A nanobody against a CoA-binding protein from Spirochaetales

The surface that this nanobody covered on its target, a CoA-binding protein from Spirochaetales, had two neighbouring parts. One was a largely hydrophobic patch on a short helix near the C-terminus and its adjacent loops. The other was more polar, with a tyrosine set among charged side chains. Every structure and binding outcome here was computed, and none was measured.

The target sequence was: MTNPAERTVVVLGASDRTDRYSNRAVKELLAHGFKTIPVHPTVKTVYGLPVVPNLDSISPGVDTLTVYVSSQHASPMKESILKLKPKRVIFNPGAENEELEKALDREGIPWMHTCSLVLLSTGRF

The starting nanobody was: EVQLVESGGGLVQAGESLRLSCAASGSISGAVLRGWYRQPPGKQREGVAAIAPGNLASYAESVKGRFAISKANAKNTVYLQMNSLRPEDTAVYYCKVLEEADFYWGQGTQVTVSS

Numbering ran sequentially along each chain, with no antibody scheme. In the starting model, the binder's Leu33 in CDR1 and Ala50 and Ser58 in CDR2 converged on target Val118, in the hydrophobic patch. Beside them, binder Ala52 and Leu56 lay against the target's loops. On the polar side, binder Val32 met target Tyr21, and binder Leu98 in CDR3 met target Arg24. A script chose each substitution and applied it to the best design so far, which I will call the working design.

Let us begin in the binder's CDR2, with p.Pro53Phe. Its predicted affinity was lower than that of the starting design. Proline had only grazed target Tyr21, whereas phenylalanine rested against both Tyr21 and Pro93. Those added contacts did not explain the loss, though the loop may have depended on proline's rigidity to hold its shape.

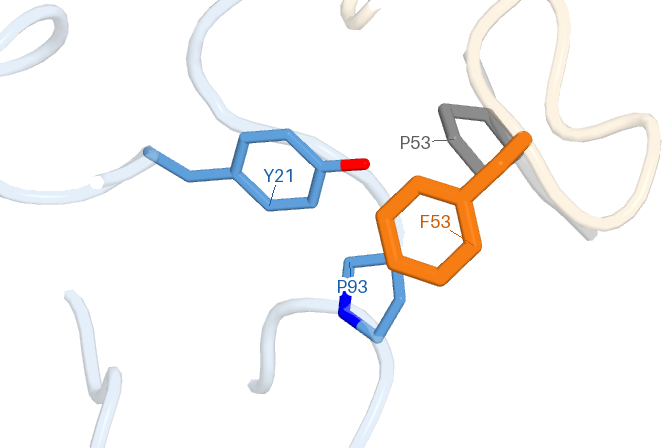
The p.Pro53Phe substitution near target Tyr21 and Pro93, with the old side chain in gray, the new one in orange and target residues in blue. These views use one predicted model apiece and draw its polar contacts as dashes; the discussion ignores those that don't recur across predictions.

For p.Ile51Thr, also in CDR2, the modelled interface bound worse. Both side chains made only glancing contact with target Val118, so the interface offered no clear cause. Isoleucine at this position commonly faces a nanobody's core, and a smaller, polar threonine may have supported the loop less well.

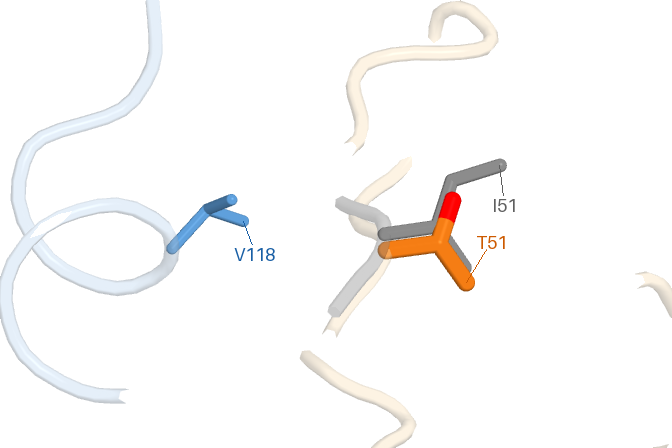
The p.Ile51Thr substitution beside target Val118.

In CDR1, p.Ala31Leu was expected to make binding neither stronger nor weaker. Alanine had no consistent contact with the target, while the longer leucine reached target Tyr21. That extra hydrophobic contact apparently added little, and alanine stayed.

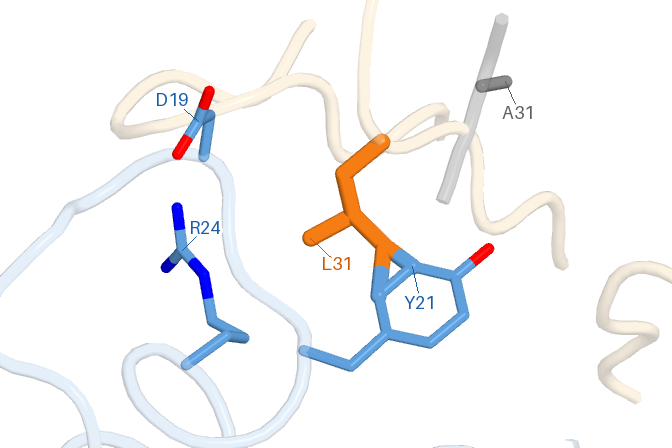
The p.Ala31Leu substitution near target Asp19, Tyr21 and Arg24, with the old binder laid onto the new pose.

Against the working design, p.Phe103His in CDR3 tied on predicted binding. Phenylalanine had brushed target Glu28, and histidine found no lasting partner. Elsewhere, binder Glu100 came close to target Asp19, another negative charge. Neither change seemed to matter much, and the substitution was not kept.

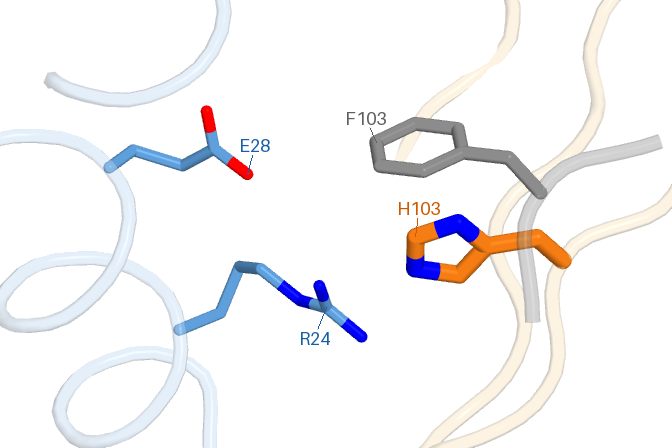
The p.Phe103His substitution with target Arg24 and Glu28.

Back in CDR2, p.Leu56Ile yielded a binder predicted to grip the target more firmly, and it became the working design. Isoleucine lay against target Pro93 and Thr114, just as leucine had, so new partners could not account for the gain. The two residues are the same size, but isoleucine branches closer to the backbone, which may have fitted these target loops better or steadied the binder's own.

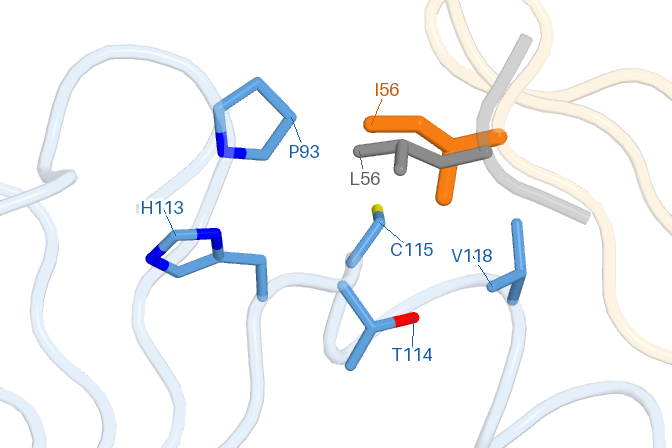
The p.Leu56Ile substitution among target Pro93, His113, Thr114, Cys115 and Val118.

For p.Val32Ile in CDR1, the computed affinity held steady. Valine had leaned on target Tyr21, and isoleucine did the same. One more carbon reached no new partner, which plausibly explained the tie, and the working design was unchanged.

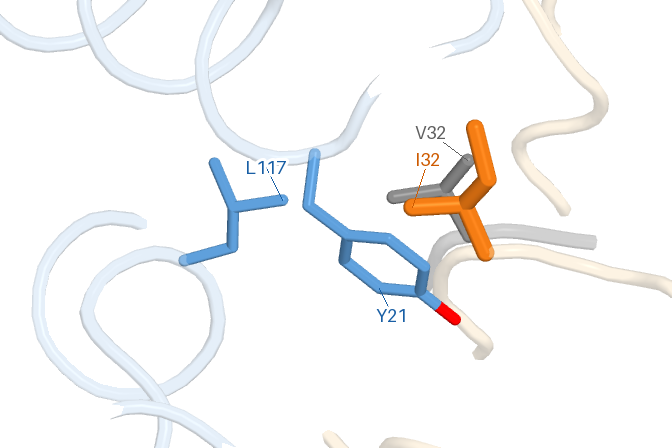
The p.Val32Ile substitution near target Tyr21 and Leu117.

At the same position, p.Val32Phe had higher predicted affinity than the working design. Where valine had met only target Tyr21, phenylalanine also lay against Asp19, Arg20 and Arg24. Charged residues have carbon-rich stretches, and arginine has a flat end that can stack on an aromatic ring, so a polar surface can still suit phenylalanine. The broader contact apparently outweighed the loss of a backbone hydrogen bond between binder Ala101 and target Arg24. Phe32 was carried forward alongside Ile56.

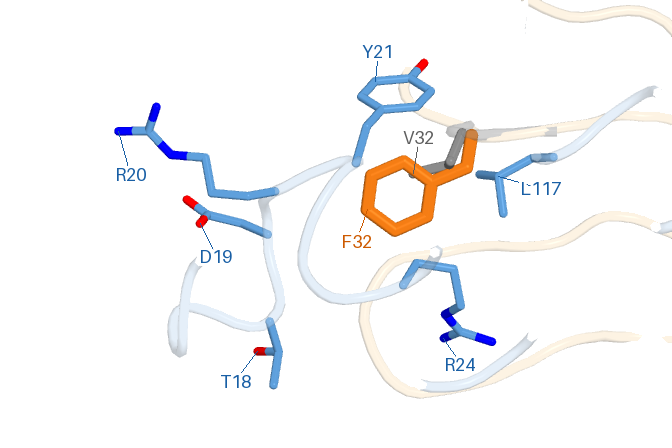
The p.Val32Phe substitution among target Thr18, Asp19, Arg20, Tyr21, Arg24 and Leu117.

For p.Ala52Ser in CDR2, the modelled interface bound no differently. Alanine had sat against target Cys115, whereas serine only skimmed Cys115 and Val118. Binder Phe32 gained contact with target Leu117, binder Ile56 reached target Cys115, and the binder's framework Tyr37 formed a hydrogen bond to the backbone of target Ser121. Meanwhile, binder Glu100 lost its backbone hydrogen bond with target Arg24. The gains and losses may have cancelled, and alanine was retained.

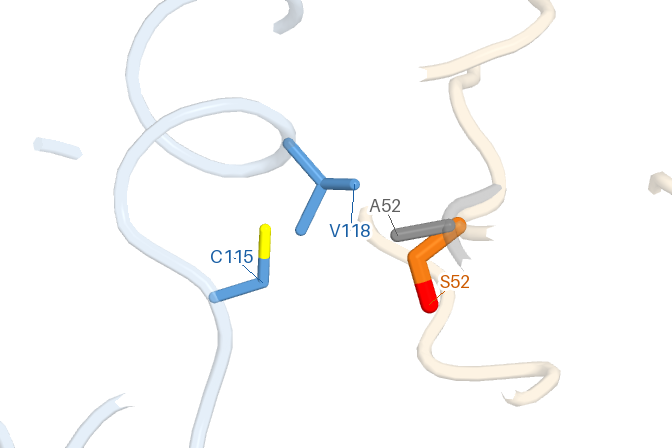
The p.Ala52Ser substitution beside target Cys115 and Val118.

With p.Ala31Ile in CDR1, there was reason to expect neither stronger nor weaker binding. Isoleucine, like alanine, hardly reached target Tyr21, and it was not adopted. Together with the earlier leucine, this suggested a position at the rim of the interface, where hydrophobic bulk counted for little.

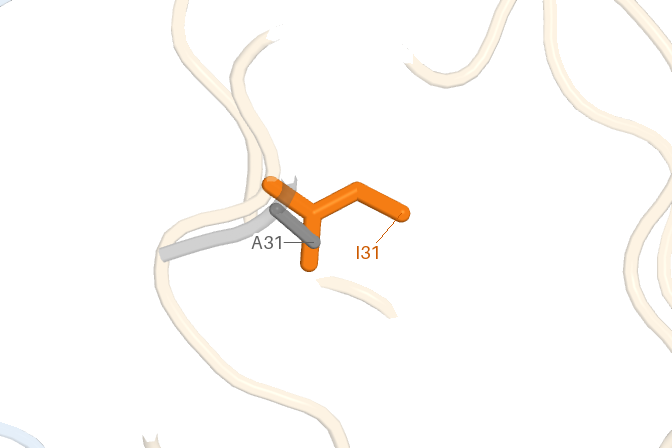
The p.Ala31Ile substitution, with no target residue close enough to be drawn.

Against the working design, p.Ser58Arg in CDR2 lost heavily on predicted binding. Serine had nestled against target Val118, Leu119 and Thr122, with a hydrogen bond to Thr122. With arginine, the binder could not be placed reliably, so there were no new contacts to interpret. A long, charged side chain probably could not fit where the small hydroxyl had been, and the positive charge of nearby target Arg124 may have added repulsion.

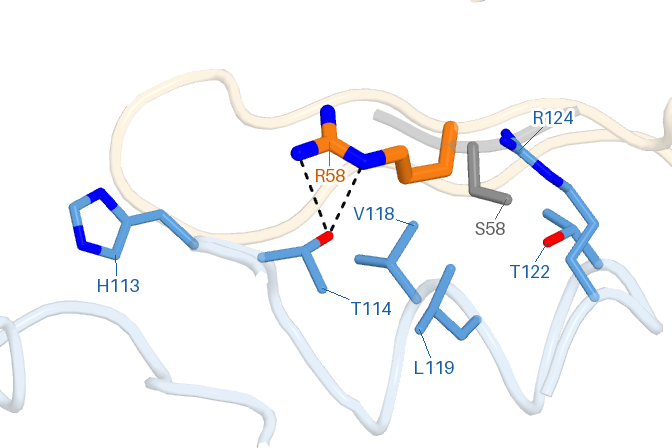
The p.Ser58Arg substitution with target residues including Val118, Leu119, Thr122 and Arg124.

The CDR2 substitution p.Ile51Tyr yielded a binder expected to grip the target far less firmly. Isoleucine had scarcely touched target Val118, yet tyrosine left no dependable model of the complex. Since both a smaller and a larger replacement had fared worse, the likeliest reading was that isoleucine's shape mattered within the nanobody, positioning its neighbours for binding.

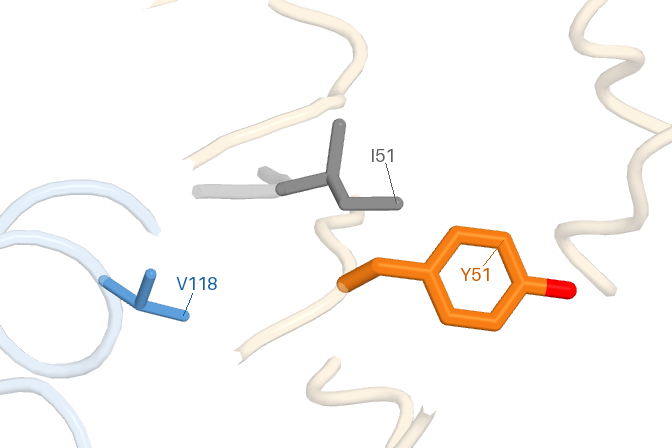
The p.Ile51Tyr substitution near target Val118.

For p.Ala52Gly, next along CDR2, the predicted affinity held steady. Removing the methyl group gave up this residue's contact with target Cys115 and left a faint one with Val118. However, binder Pro53 now settled against target Pro93 and Cys115, and binder Leu33 reached target Ser121. The neighbours appeared to compensate, and the working design kept alanine.

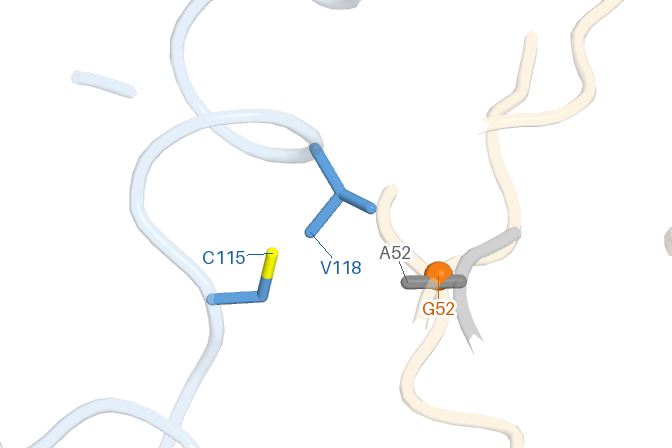
The p.Ala52Gly substitution beside target Cys115 and Val118.

In CDR1, p.Leu33Ile had lower computed affinity than the working design. Leucine had spanned target Leu117 and Val118, but isoleucine held only Leu117. Next door, binder Phe32 left target Asp19, Arg20 and Arg24 and gained Leu117, while binder Ala101 recovered its backbone hydrogen bond with Arg24. The same exchange had helped at position 56, but here moving the branch point seemed to cost both a direct contact and the placement of the neighbouring ring.

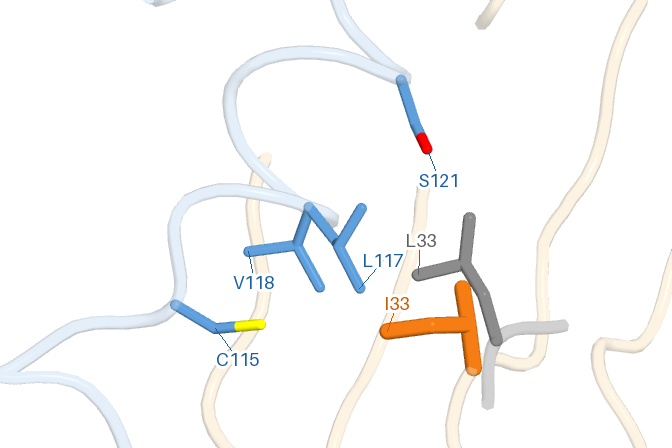
The p.Leu33Ile substitution among target Cys115, Leu117, Val118 and Ser121.

For p.Asp102Gln in CDR3, the interface was predicted to bind worse. Both residues made only marginal contact with target Arg24, but glutamine lacked the negative charge that can attract arginine at a distance. Binder Phe32 again lost target Asp19, Arg20 and Arg24, this time gaining Cys115, and the backbone hydrogen bond between binder Ala101 and Arg24 returned. Aspartate may have helped hold that arginine where the ring could lie against it.

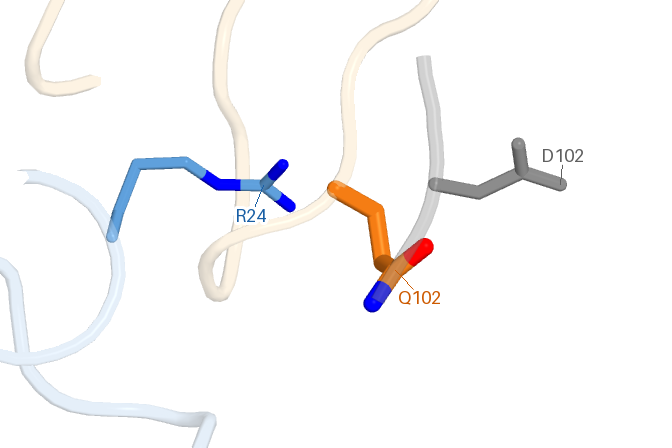
The p.Asp102Gln substitution near target Arg24.

There was reason to expect that p.Ser58Trp, in CDR2, made binding much weaker. In place of serine's close fit against target Val118, Leu119 and Thr122, no trustworthy binding arrangement emerged. Tryptophan carries no charge, so this result and the arginine one pointed to bulk as a shared problem, probably along with losing serine's hydrogen bond.

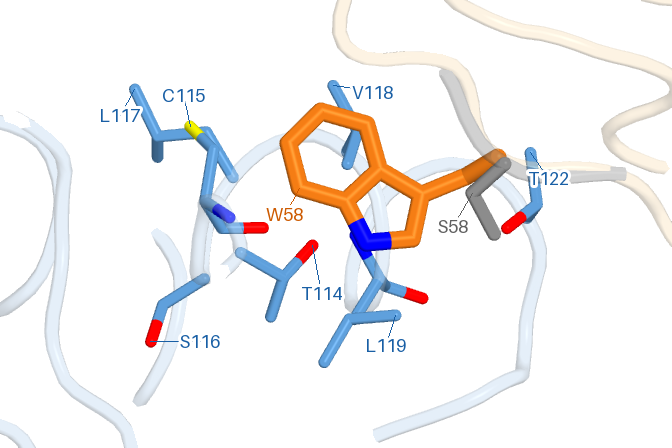
The p.Ser58Trp variant laid onto the earlier design's pose, with target residues including Val118, Leu119 and Thr122.

Against the working design, p.Ser58Gln lost on modelled binding. Glutamine kept contact with target Val118, Leu119 and Thr122 and extended to Arg124, exchanging the hydrogen bond to Thr122 for one to Arg124. It was tolerated better than arginine or tryptophan, but a bond at the end of a flexible side chain was apparently a poor trade for serine's compact fit.

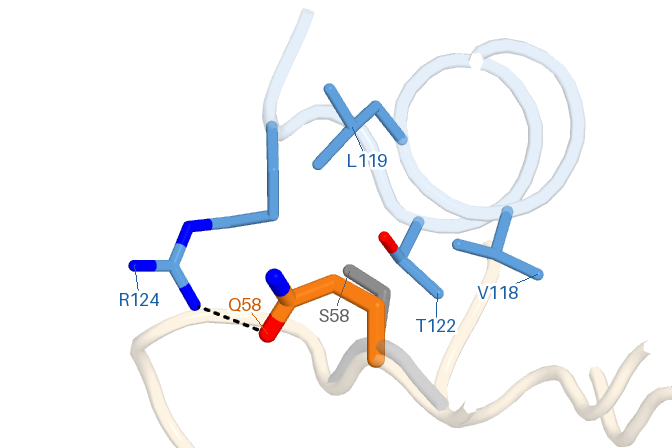
The p.Ser58Gln substitution among target Val118, Leu119, Thr122 and Arg124.

In CDR1, p.Leu33Tyr yielded a binder predicted to hold the target less firmly. Tyrosine preserved leucine's contacts with target Leu117 and Val118 and added Ser121, with a hydrogen bond. Yet binder Phe32 traded target Asp19, Arg20 and Arg24 for Pro93, Cys115 and Leu117. Both replacements of Leu33 had thus drawn that ring from its charged partners, which may have cost more than a new hydrogen bond could repay.

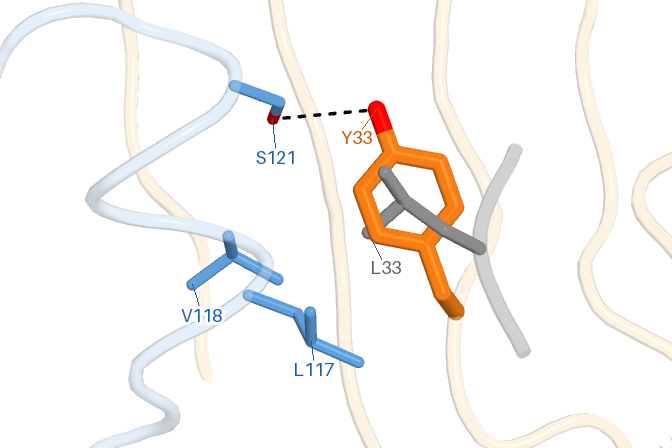
The p.Leu33Tyr substitution beside target Leu117, Val118 and Ser121.

For p.Ala50Leu in CDR2, the computed affinity declined sharply. Alanine's methyl group had rested directly on target Val118, and with leucine the complex could not be modelled with confidence. Although leucine matched the hydrophobic character of the patch, there was probably no room for it between the two proteins.

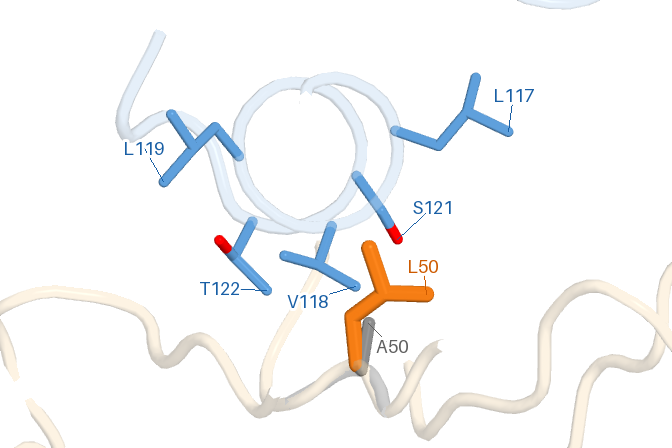
The p.Ala50Leu variant laid onto the earlier design's pose, with target Leu117, Val118, Leu119, Ser121 and Thr122.

The best design overall therefore carried p.Leu56Ile and p.Val32Phe. It was predicted to bind far better than the starting nanobody, and its interface was modelled with confidence.

Its sequence was: EVQLVESGGGLVQAGESLRLSCAASGSISGAFLRGWYRQPPGKQREGVAAIAPGNIASYAESVKGRFAISKANAKNTVYLQMNSLRPEDTAVYYCKVLEEADFYWGQGTQVTVSS

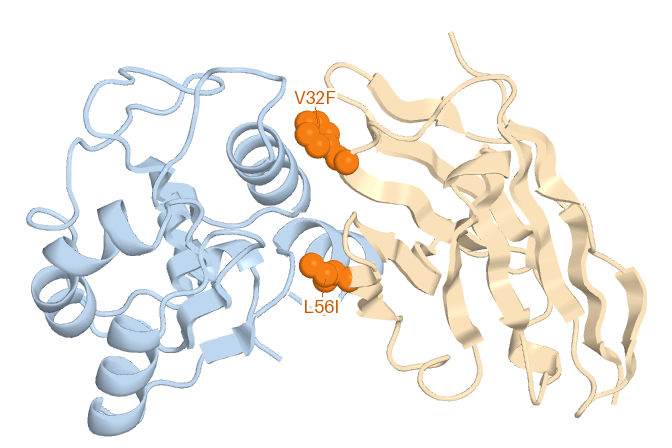
The whole final complex, with the target in pale blue, the binder in pale orange and the side chains from p.Val32Phe and p.Leu56Ile as orange spheres.

So what did this target want from a binder? On the hydrophobic patch, the predictions favored a close fit: leucine at binder position 33 across target Leu117 and Val118, a small alanine at 50 against Val118, and isoleucine at 56 against Pro93 and Thr114. At binder position 58 they favored a compact serine, hydrogen bonded to target Thr122. Position 52 accepted each small residue tried, and changes at 31 and 103 made little difference.

On the polar side, the predictions favored an aromatic ring at binder position 32, spread across target Asp19, Arg20, Tyr21 and Arg24. In the final model, binder Leu98, Glu99 and Glu100 also engaged Arg24, with Glu100 reaching target Thr18 and Asp19. From the binder's framework, Tyr37 formed a hydrogen bond to target Ser121 and Glu61 a salt bridge with target Arg124, although binder Lys64 remained near that like charge. Those supporting positions were never varied, so their preferences stayed unknown.

The predictions argued against bulk at binder positions 50 and 58, against the replacements tried for Ile51, Pro53 and Asp102, however slight their contacts looked, and against changes that drew Phe32 away from the charged residues around target Tyr21. They favored adding size where a ring could spread over the polar surface, while keeping the closely fitted side chains on the hydrophobic helix as they were.